Scientist: The target is an HPt domain-containing protein from Flavobacterium: MEKPNIEYINKLSRNEEVIKQKFIAVLKFELPIEVDAYYVSLHLKKWPQTMECIHKLKHKIAILGLENSYHLADEYEKSDPGSRKDLQLAFEKTLTLMLHFVNGI

The starting binder is a nanobody, numbered sequentially: QVQLVESGGGLVQAGGSLRLSCAASGIISSFNMMGWYRQAPGKERELVAGIILRTGTTYYADSVKGRFTISRDNAKNTVYLQMNSLKPEDTAVYYCAADRFYGGESAYWGQGTQVTVSS

Predicted structure:
């Protein structure tokens, strides 16, 4: 089971602590907002807006090193209604994992 | 464990108003949203209005925008739905919901309160 990590953030920041903390602060601020926007659009049954939210969240998934989850999110974004349910469930588990991880760093 | 208790439903003439209340007992700090859904006979349950607990942001189904207002009393863990300019098509059982949005959990639901709008 893959786990979120900050290895990509470390690389982007070249391990400079000030720059690393700026990336983390942006992530802590943006992720909950983007997750909320996803669920709001989903509850309102507005799929085009939901797709935009998934697209933004894919960037956060990539930043946290979740390669398999990134590909799954890409599949979900492109999904047909008939195949969407399992992808949605897995994607939402990834969101929960990300929120927990980000809260703890 | 969270329990949700709705009140304020009833019979009202078209053009009238009602105010629904939803009191939550238990700890709701881990929830993302509280809100209202409705279900008319023979139809699927649909979202009416929601409030994001972290930010206070409100959102509404297109069919009720401008007529309904959701609000929250943080001190009492209570959410309200002010329903103005009611129409016969608003007739439904209204359910309060609390939702974490994640973890495979179903939302918590109240038992529902009937709203009937007569012409």
């Amino acid at each position: 089971m893959e786990k979120p990590n900050i290895e990509y953030i470390n690389k982007l920041s070249r391990n400079e602590e000030v720059i690393k903390q700026k990336f983390i602060a942006v992530l802590k601020f943006e992720l909950p907002i983007e997750v909320d926007a996803y669920y709001v659009s989903l509850h309102l049954k507005k799929w085009p807006q939901t797709m935009e939210c998934i697209h933004k969240l894919k960037h956060k998934i990539a930043i946290l090193g979740l390669e398999n989850s990134y590909h799954l999110a890409d599949e979900y974004e492109k999904s047909d209604p008939g195949s969407r349910k399992d992808l949605q469930l897995a994607f939402e588990k990834t969101l929960t994992l990300m929120l927990h991880f980000v809260n703890g760093i | 464990q969270v329990q949700l208790v709705e009140s304020g439903g009833g019979l009202v003439q078209a053009g009238g108003s009602l105010r629904l209340s939803c009191a939550a007992s238990g700890i709701i700090s881990s929830f993302n949203m509280m809100g209202w859904y409705r279900q008319a006979p023979g139809k699927e349950r649909e979202l009416v209005a929601g409030i994001i607990l972290r930010t206070g942001t409100t959102y509404y189904a297109d069919s009720v925008k401008g007529r309904f207002t959701i609000s929250r009393d943080n001190a009492k863990n209570t959410v309200y739905l002010q329903m103005n300019s009611l129409k016969p098509e608003d007739t439904a059982v209204y359910y309060c919901a609390a939702d974490r949005f994640y973890g495979g959990e179903s939302a918590y639901w109240g038992q529902g309160t009937q709203v009937t709008v007569s012409s």

Where does it sit?

Colleague: On a helical face. Binder Asn32 and Arg54 meet target Asp36, Ile52 and Tyr59 cover target Val40, and framework Leu47 lies against target His43 and Leu44. All structures and outcomes here are computed predictions, untested by experiment.

Scientist: The first round is p.Thr55Ser, in CDR2, where threonine makes no stable contact. What happens?

Colleague: It is predicted to be neutral, so the baseline stays. Serine hydrogen-bonds to target Asp36, but binder Phe101 loses its backbone bond to target Tyr39, perhaps offsetting that.

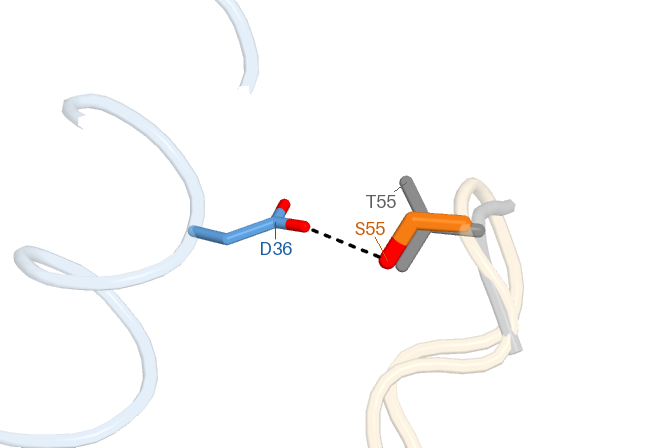
Position 55 with p.Thr55Ser near target Asp36, with the old side chain gray, the new orange and the target blue. Here and below, any dashes link polar atoms that lie close in one sampled model; the description keeps to bonds found in a majority of the models.

Scientist: And p.Ile52Glu + p.Thr55Asp + p.Phe101Leu? Ile52 touches target Val40, Thr55 nothing steadily, and CDR3's Phe101 target Tyr39 and His43.

Colleague: The modelled interface deteriorates sharply, with no reliable pose. Two new acids near target Asp36 may be repelled, though no substitution is isolated.

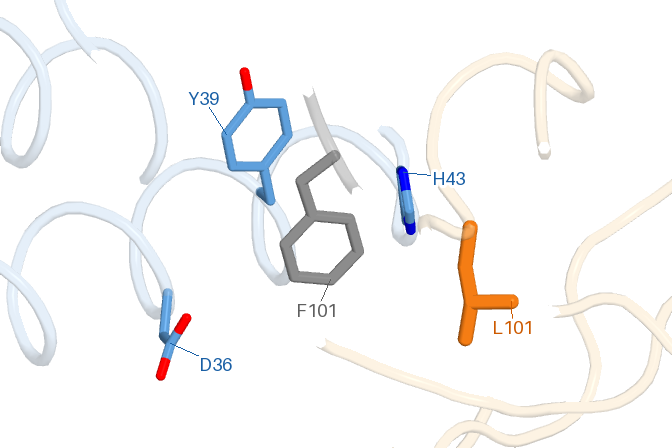
p.Phe101Leu beside target Asp36, Tyr39 and His43.

Scientist: What about changing that phenylalanine alone, with p.Phe101His?

Colleague: The prediction is essentially unchanged, and the baseline stands. Histidine holds no stable contact, but the pose shifts and binder Ile52 and Thr55 reach target Asp36, possibly compensating.

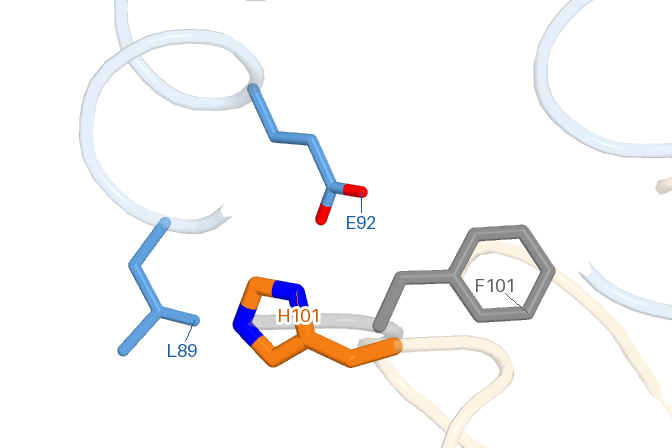
p.Phe101His with target Leu89 and Glu92.

Scientist: In CDR3, Asp99 only grazes target His43. How does p.Asp99Tyr fare?

Colleague: The modelled interface improves, making this the baseline. Tyrosine packs against His43, and binder Met33 gains target Asp36 and Tyr39. The added packing probably outweighs Phe101's lost contact with His43.

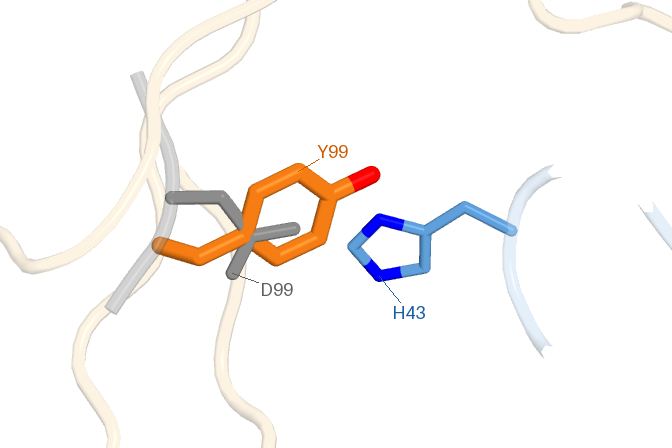
p.Asp99Tyr beside target His43.

Scientist: Then p.Met33Gly, in CDR1, where methionine now rests on target Asp36 and Tyr39?

Colleague: It is predicted to be strongly deleterious, and no dependable pose emerges. Removing the side chain probably leaves a central gap.

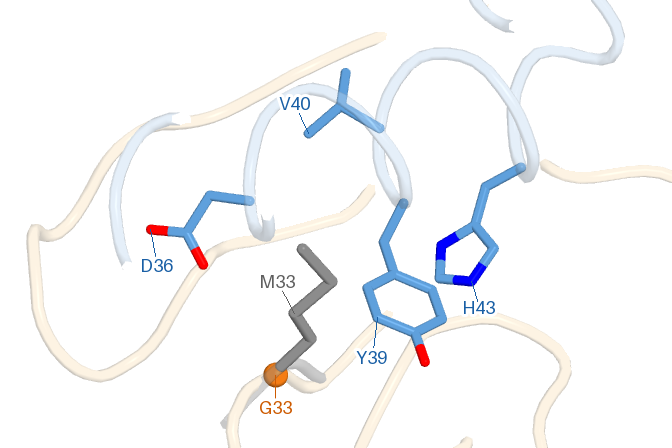
p.Met33Gly with target Asp36, Tyr39, Val40 and His43.

Scientist: Phe101 now contacts target Tyr39 and, through its backbone, Thr96. What does p.Phe101Arg do?

Colleague: The modelled interface deteriorates greatly. Arginine finds no lasting partner, although binder Asn32 bonds to target Asp36. Histidine lost contact without penalty earlier, so arginine's charge or length may matter.

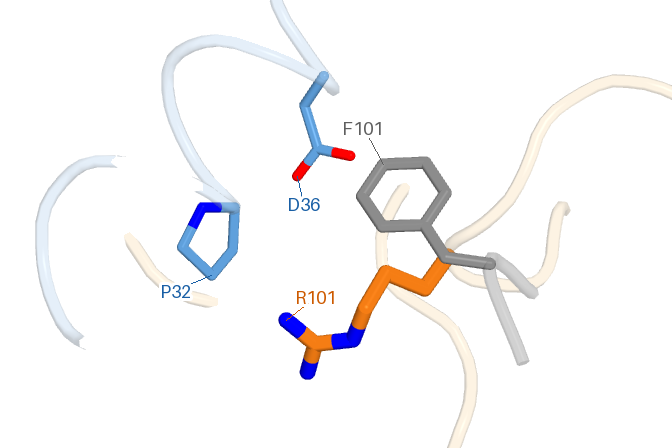
p.Phe101Arg with target Pro32 and Asp36.

Scientist: Consider p.Tyr99Arg + p.Glu105Asp. Tyr99 leans on target His43, while CDR3's Glu105 brushes target Glu92.

Colleague: The pair is predicted to be deleterious. Arginine still meets His43 and Asp105 has no stable contact, while binder Tyr59 loses its hydrogen bond to His43 and Met33 leaves target Asp36. Neighbouring contacts seem to suffer, from either substitution.

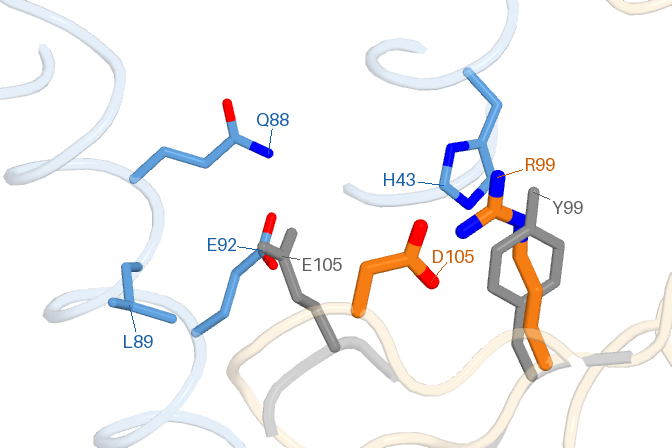
p.Tyr99Arg + p.Glu105Asp with target His43, Gln88, Leu89 and Glu92.

Scientist: And p.Tyr99Phe, at that same contact with target His43?

Colleague: A large predicted improvement gives a new baseline. The ring keeps His43, while binder Met33 gains target Val40, Arg54 target Pro32, and Tyr59 packing against His43. Dropping the hydroxyl may let the neighbours settle closer.

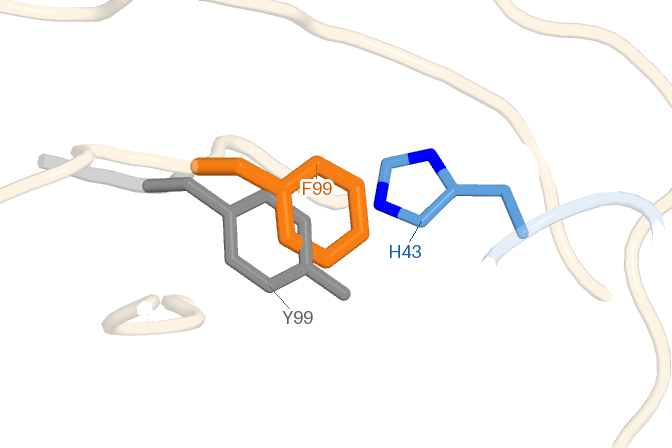
p.Tyr99Phe beside target His43.

Scientist: CDR3's Tyr102 scarcely reaches target Thr96. What comes of p.Tyr102Gly?

Colleague: The modelled interface deteriorates. Glycine's backbone bonds to target Glu92, but the pose shifts and binder Met33 and Ile52 leave target Val40. The tyrosine may help position the loop.

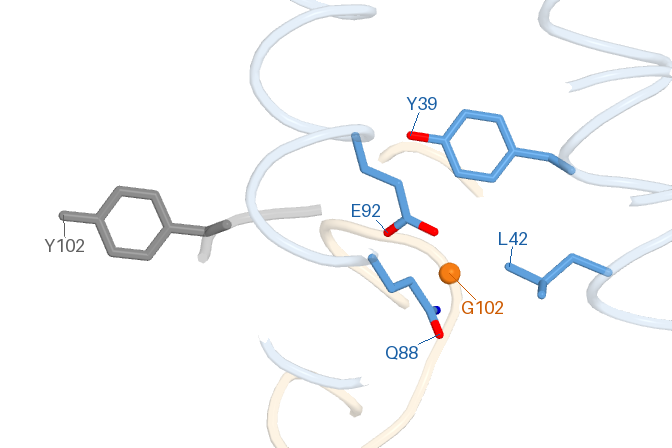
p.Tyr102Gly with target Tyr39, Leu42, Gln88 and Glu92.

Scientist: Next is p.Met33Ile + p.Phe99Asp + p.Phe101Glu. Met33 touches target Asp36, Tyr39 and Val40, Phe99 target His43, and Phe101 target Val35 and Tyr39.

Colleague: Together they are predicted to be beneficial and become the baseline. In a shifted pose, Ile33 packs against Tyr39 and His43, Asp99 only skims His43, and Glu101 lies on Tyr39 with a backbone hydrogen bond. Binder Phe31 gains target Thr96 and His100, and Arg54 target Leu99. That added patch may explain the gain, which belongs to the trio.

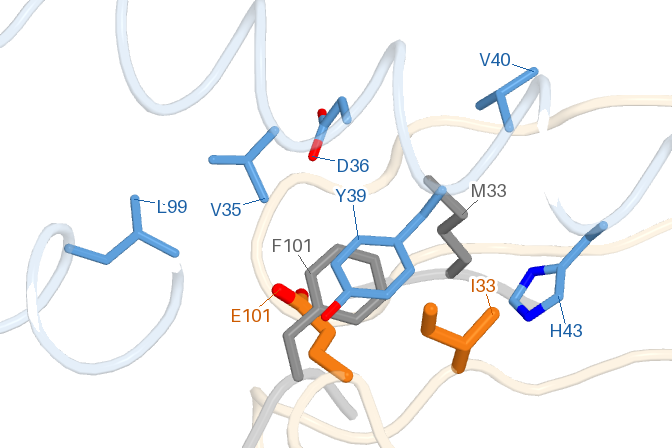
p.Phe101Glu + p.Met33Ile with target Val35, Asp36, Tyr39, His43 and Leu99.

Scientist: How about p.Ile33Val + p.Thr57Ser? Ile33 covers target Tyr39 and His43, and CDR2's Thr57 hydrogen-bonds to target Asp36.

Colleague: The modelled interface deteriorates badly, leaving no trustworthy pose. Each residue loses just a methyl group, suggesting a close fit at one or both positions.

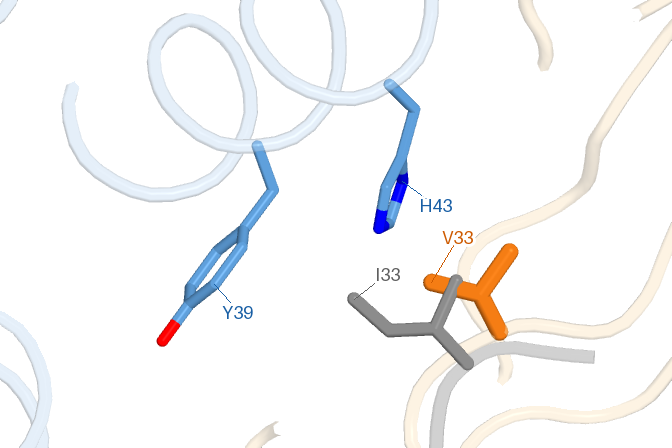
p.Ile33Val beside target Tyr39 and His43.

Scientist: Tyr102 now packs against target Lys93. What does p.Tyr102Gly do on this baseline?

Colleague: It is predicted to be highly deleterious. Glycine only brushes target Leu89, Glu92, Lys93 and Thr96. Binder Phe31 loses target Thr96 and His100, and Glu101 its backbone bond to target Tyr39, so the damage seems to spread beyond the loop.

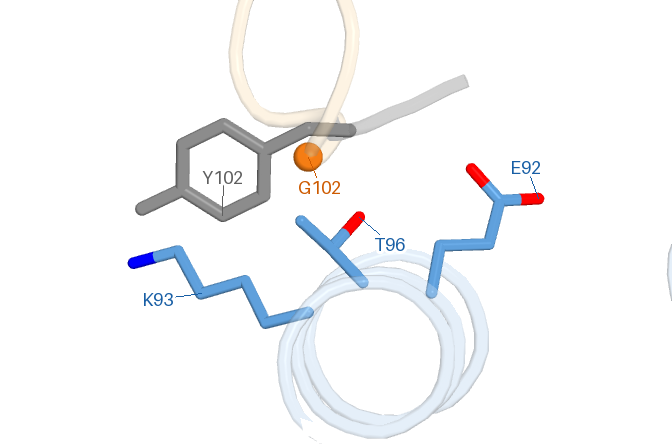
p.Tyr102Gly with target Glu92, Lys93 and Thr96.

Scientist: And p.Thr57Tyr + p.Tyr59Gln? Thr57 bonds to target Asp36, while Tyr59 spans target Val40, His43 and Leu44, hydrogen-bonding to His43.

Colleague: The prediction deteriorates steeply, without a credible pose. Glutamine cannot offer the ring's broad surface, and tyrosine may crowd position 57. Either could be responsible.

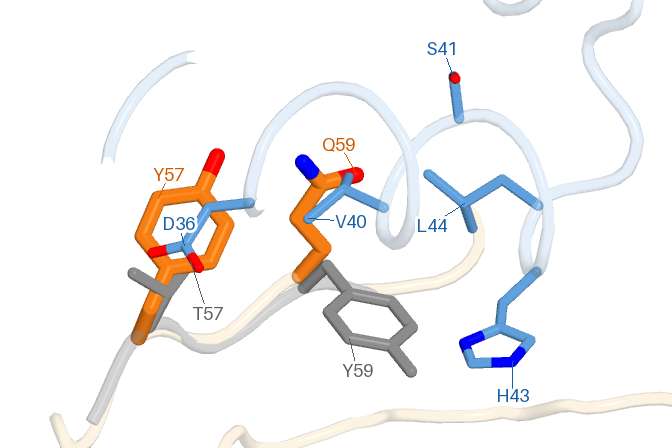
p.Tyr59Gln + p.Thr57Tyr with target Asp36, Val40, His43 and Leu44.

Scientist: Take p.Thr55Ser + p.Asp99Val + p.Tyr102Arg. Thr55 now packs and hydrogen-bonds at target Asp36, Asp99 grazes target His43, and Tyr102 meets target Lys93.

Colleague: These are predicted to be very deleterious, and the pose is unresolved. Arginine might repel Lys93, but no contacts are available to apportion blame.

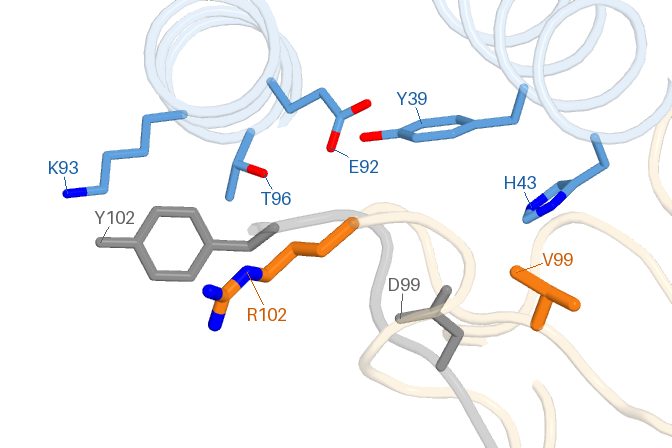
p.Tyr102Arg + p.Asp99Val with target Tyr39, His43, Glu92, Lys93 and Thr96.

Scientist: What of p.Ile52Lys + p.Asp99Ser + p.Gly103Leu? Ile52 rests on target Asp36, Asp99 skims target His43, and CDR3's Gly103 brushes target Leu89 and Glu92.

Colleague: The modelled interface deteriorates markedly. Lysine forms a salt bridge with Asp36, serine has no stable contact, and leucine covers target Tyr39, Val40 and His43. These contacts belong to a different pose, apparently a poorer arrangement overall.

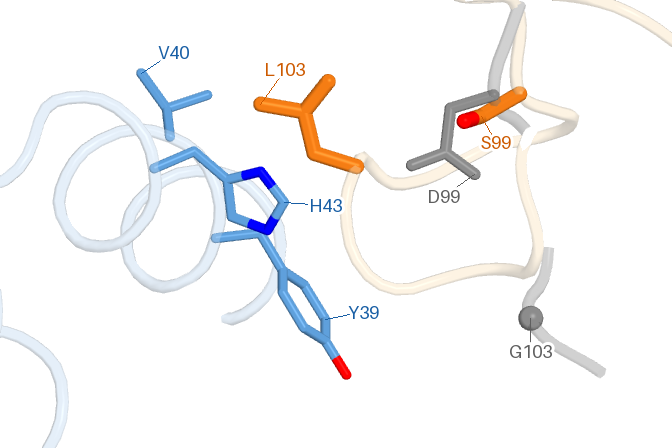
p.Gly103Leu + p.Asp99Ser with target Tyr39, Val40 and His43.

Scientist: And p.Ile33Tyr + p.Thr57Asn, replacing the packing on target Tyr39 and His43 and the bond to target Asp36?

Colleague: The predicted deterioration is large. Tyr33 touches all three and hydrogen-bonds to Asp36, but Asn57 loses hold. Binder Phe31 and Arg54 also leave the target's Thr96, Leu99 and His100 patch, perhaps levered away by the bigger ring.

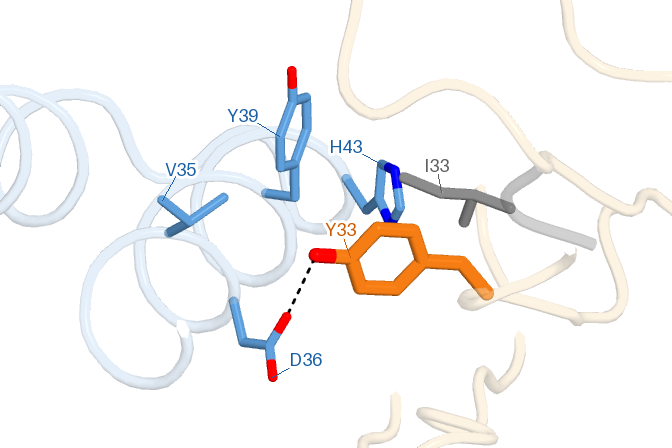
p.Ile33Tyr with target Val35, Asp36, Tyr39 and His43.

Scientist: What about p.Arg100Leu + p.Tyr102Gly? CDR3's Arg100 has no stable contact, and Tyr102 lies against target Lys93.

Colleague: The modelled interface improves, and this becomes the baseline. Leucine makes no stable contact and glycine only light ones, while binder Glu101's backbone bond moves from target Tyr39 to Thr96. Gly102 alone was deleterious on the same baseline, so Leu100 makes the difference in this pairing, possibly by reshaping the loop.

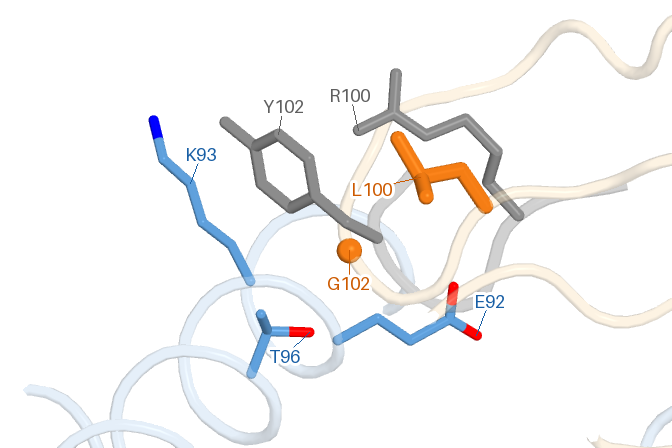
p.Tyr102Gly + p.Arg100Leu with target Glu92, Lys93 and Thr96.

Scientist: Now p.Phe31Gly + p.Ile52Tyr + p.Thr55Lys. CDR1's Phe31 covers target Thr96, Leu99 and His100, while Ile52 and Thr55 meet target Asp36.

Colleague: The combination is predicted to be severely deleterious, with no convincing pose. It plausibly strips one patch while crowding the other.

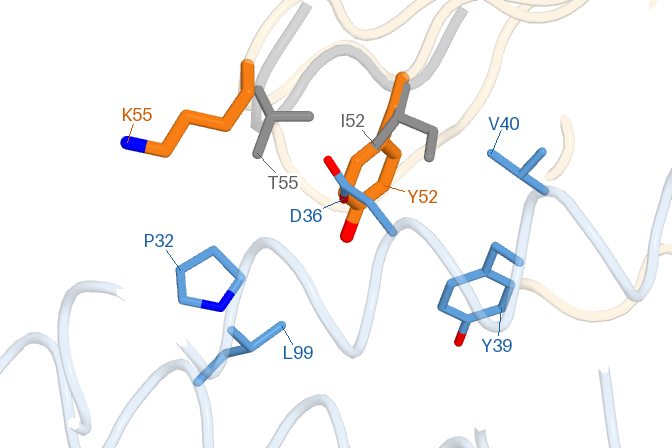
p.Ile52Tyr + p.Thr55Lys with target Pro32, Asp36, Tyr39, Val40 and Leu99.

Scientist: And p.Arg54Tyr + p.Thr57Leu + p.Glu101Arg? Arg54 salt-bridges target Asp36 and touches Leu99, Thr57 bonds to Asp36, and Glu101 meets target Tyr39 and Thr96.

Colleague: The modelled interface deteriorates greatly. Arg101 pairs with Asp36, but Tyr54 and Leu57 hold nothing steadily, and binder Phe31 loses its patch. One new salt bridge seemingly cannot replace that network.

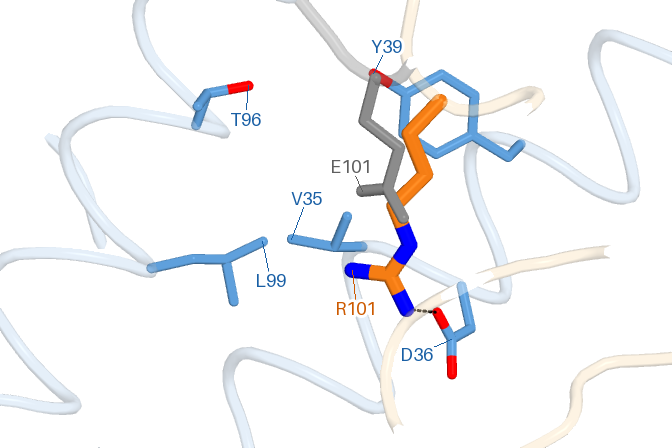
p.Glu101Arg with target Val35, Asp36, Tyr39, Thr96 and Leu99.

Scientist: Which design comes out best?

Colleague: The one carrying p.Met33Ile + p.Arg100Leu + p.Phe101Glu + p.Tyr102Gly, with position 99 back to aspartate. Its interface is confidently predicted and far better than the start: QVQLVESGGGLVQAGGSLRLSCAASGIISSFNIMGWYRQAPGKERELVAGIILRTGTTYYADSVKGRFTISRDNAKNTVYLQMNSLKPEDTAVYYCAADLEGGGESAYWGQGTQVTVSS

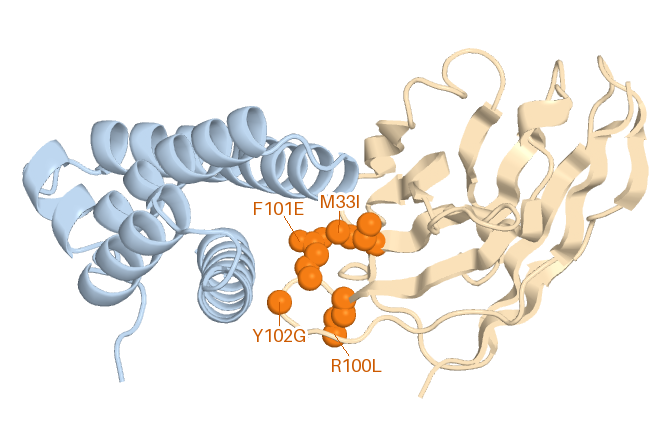
The final complex, with the target pale blue, the binder pale orange and the changed side chains as orange spheres.

Scientist: So what does this target want?

Colleague: The predictions favor surrounding target Asp36 with binder Arg54's positive charge, the small hydroxyl-bearing Thr55 and Thr57, and Ile52's packing. Target Tyr39, Val40, His43 and Leu44 suit hydrophobic or aromatic partners, supplied by Ile33, Leu47 and Tyr59. Binder Phe31's ring covers target Thr96, Leu99 and His100, while Glu101 links Tyr39 and Thr96.

They disfavor glycine at binder position 33, arginine at 101, and Gly102 without Leu100. Combinations that resize residue 33 or 57, or gain contacts near target Asp36 while losing Phe31's patch, also fare poorly, although individual blame remains uncertain.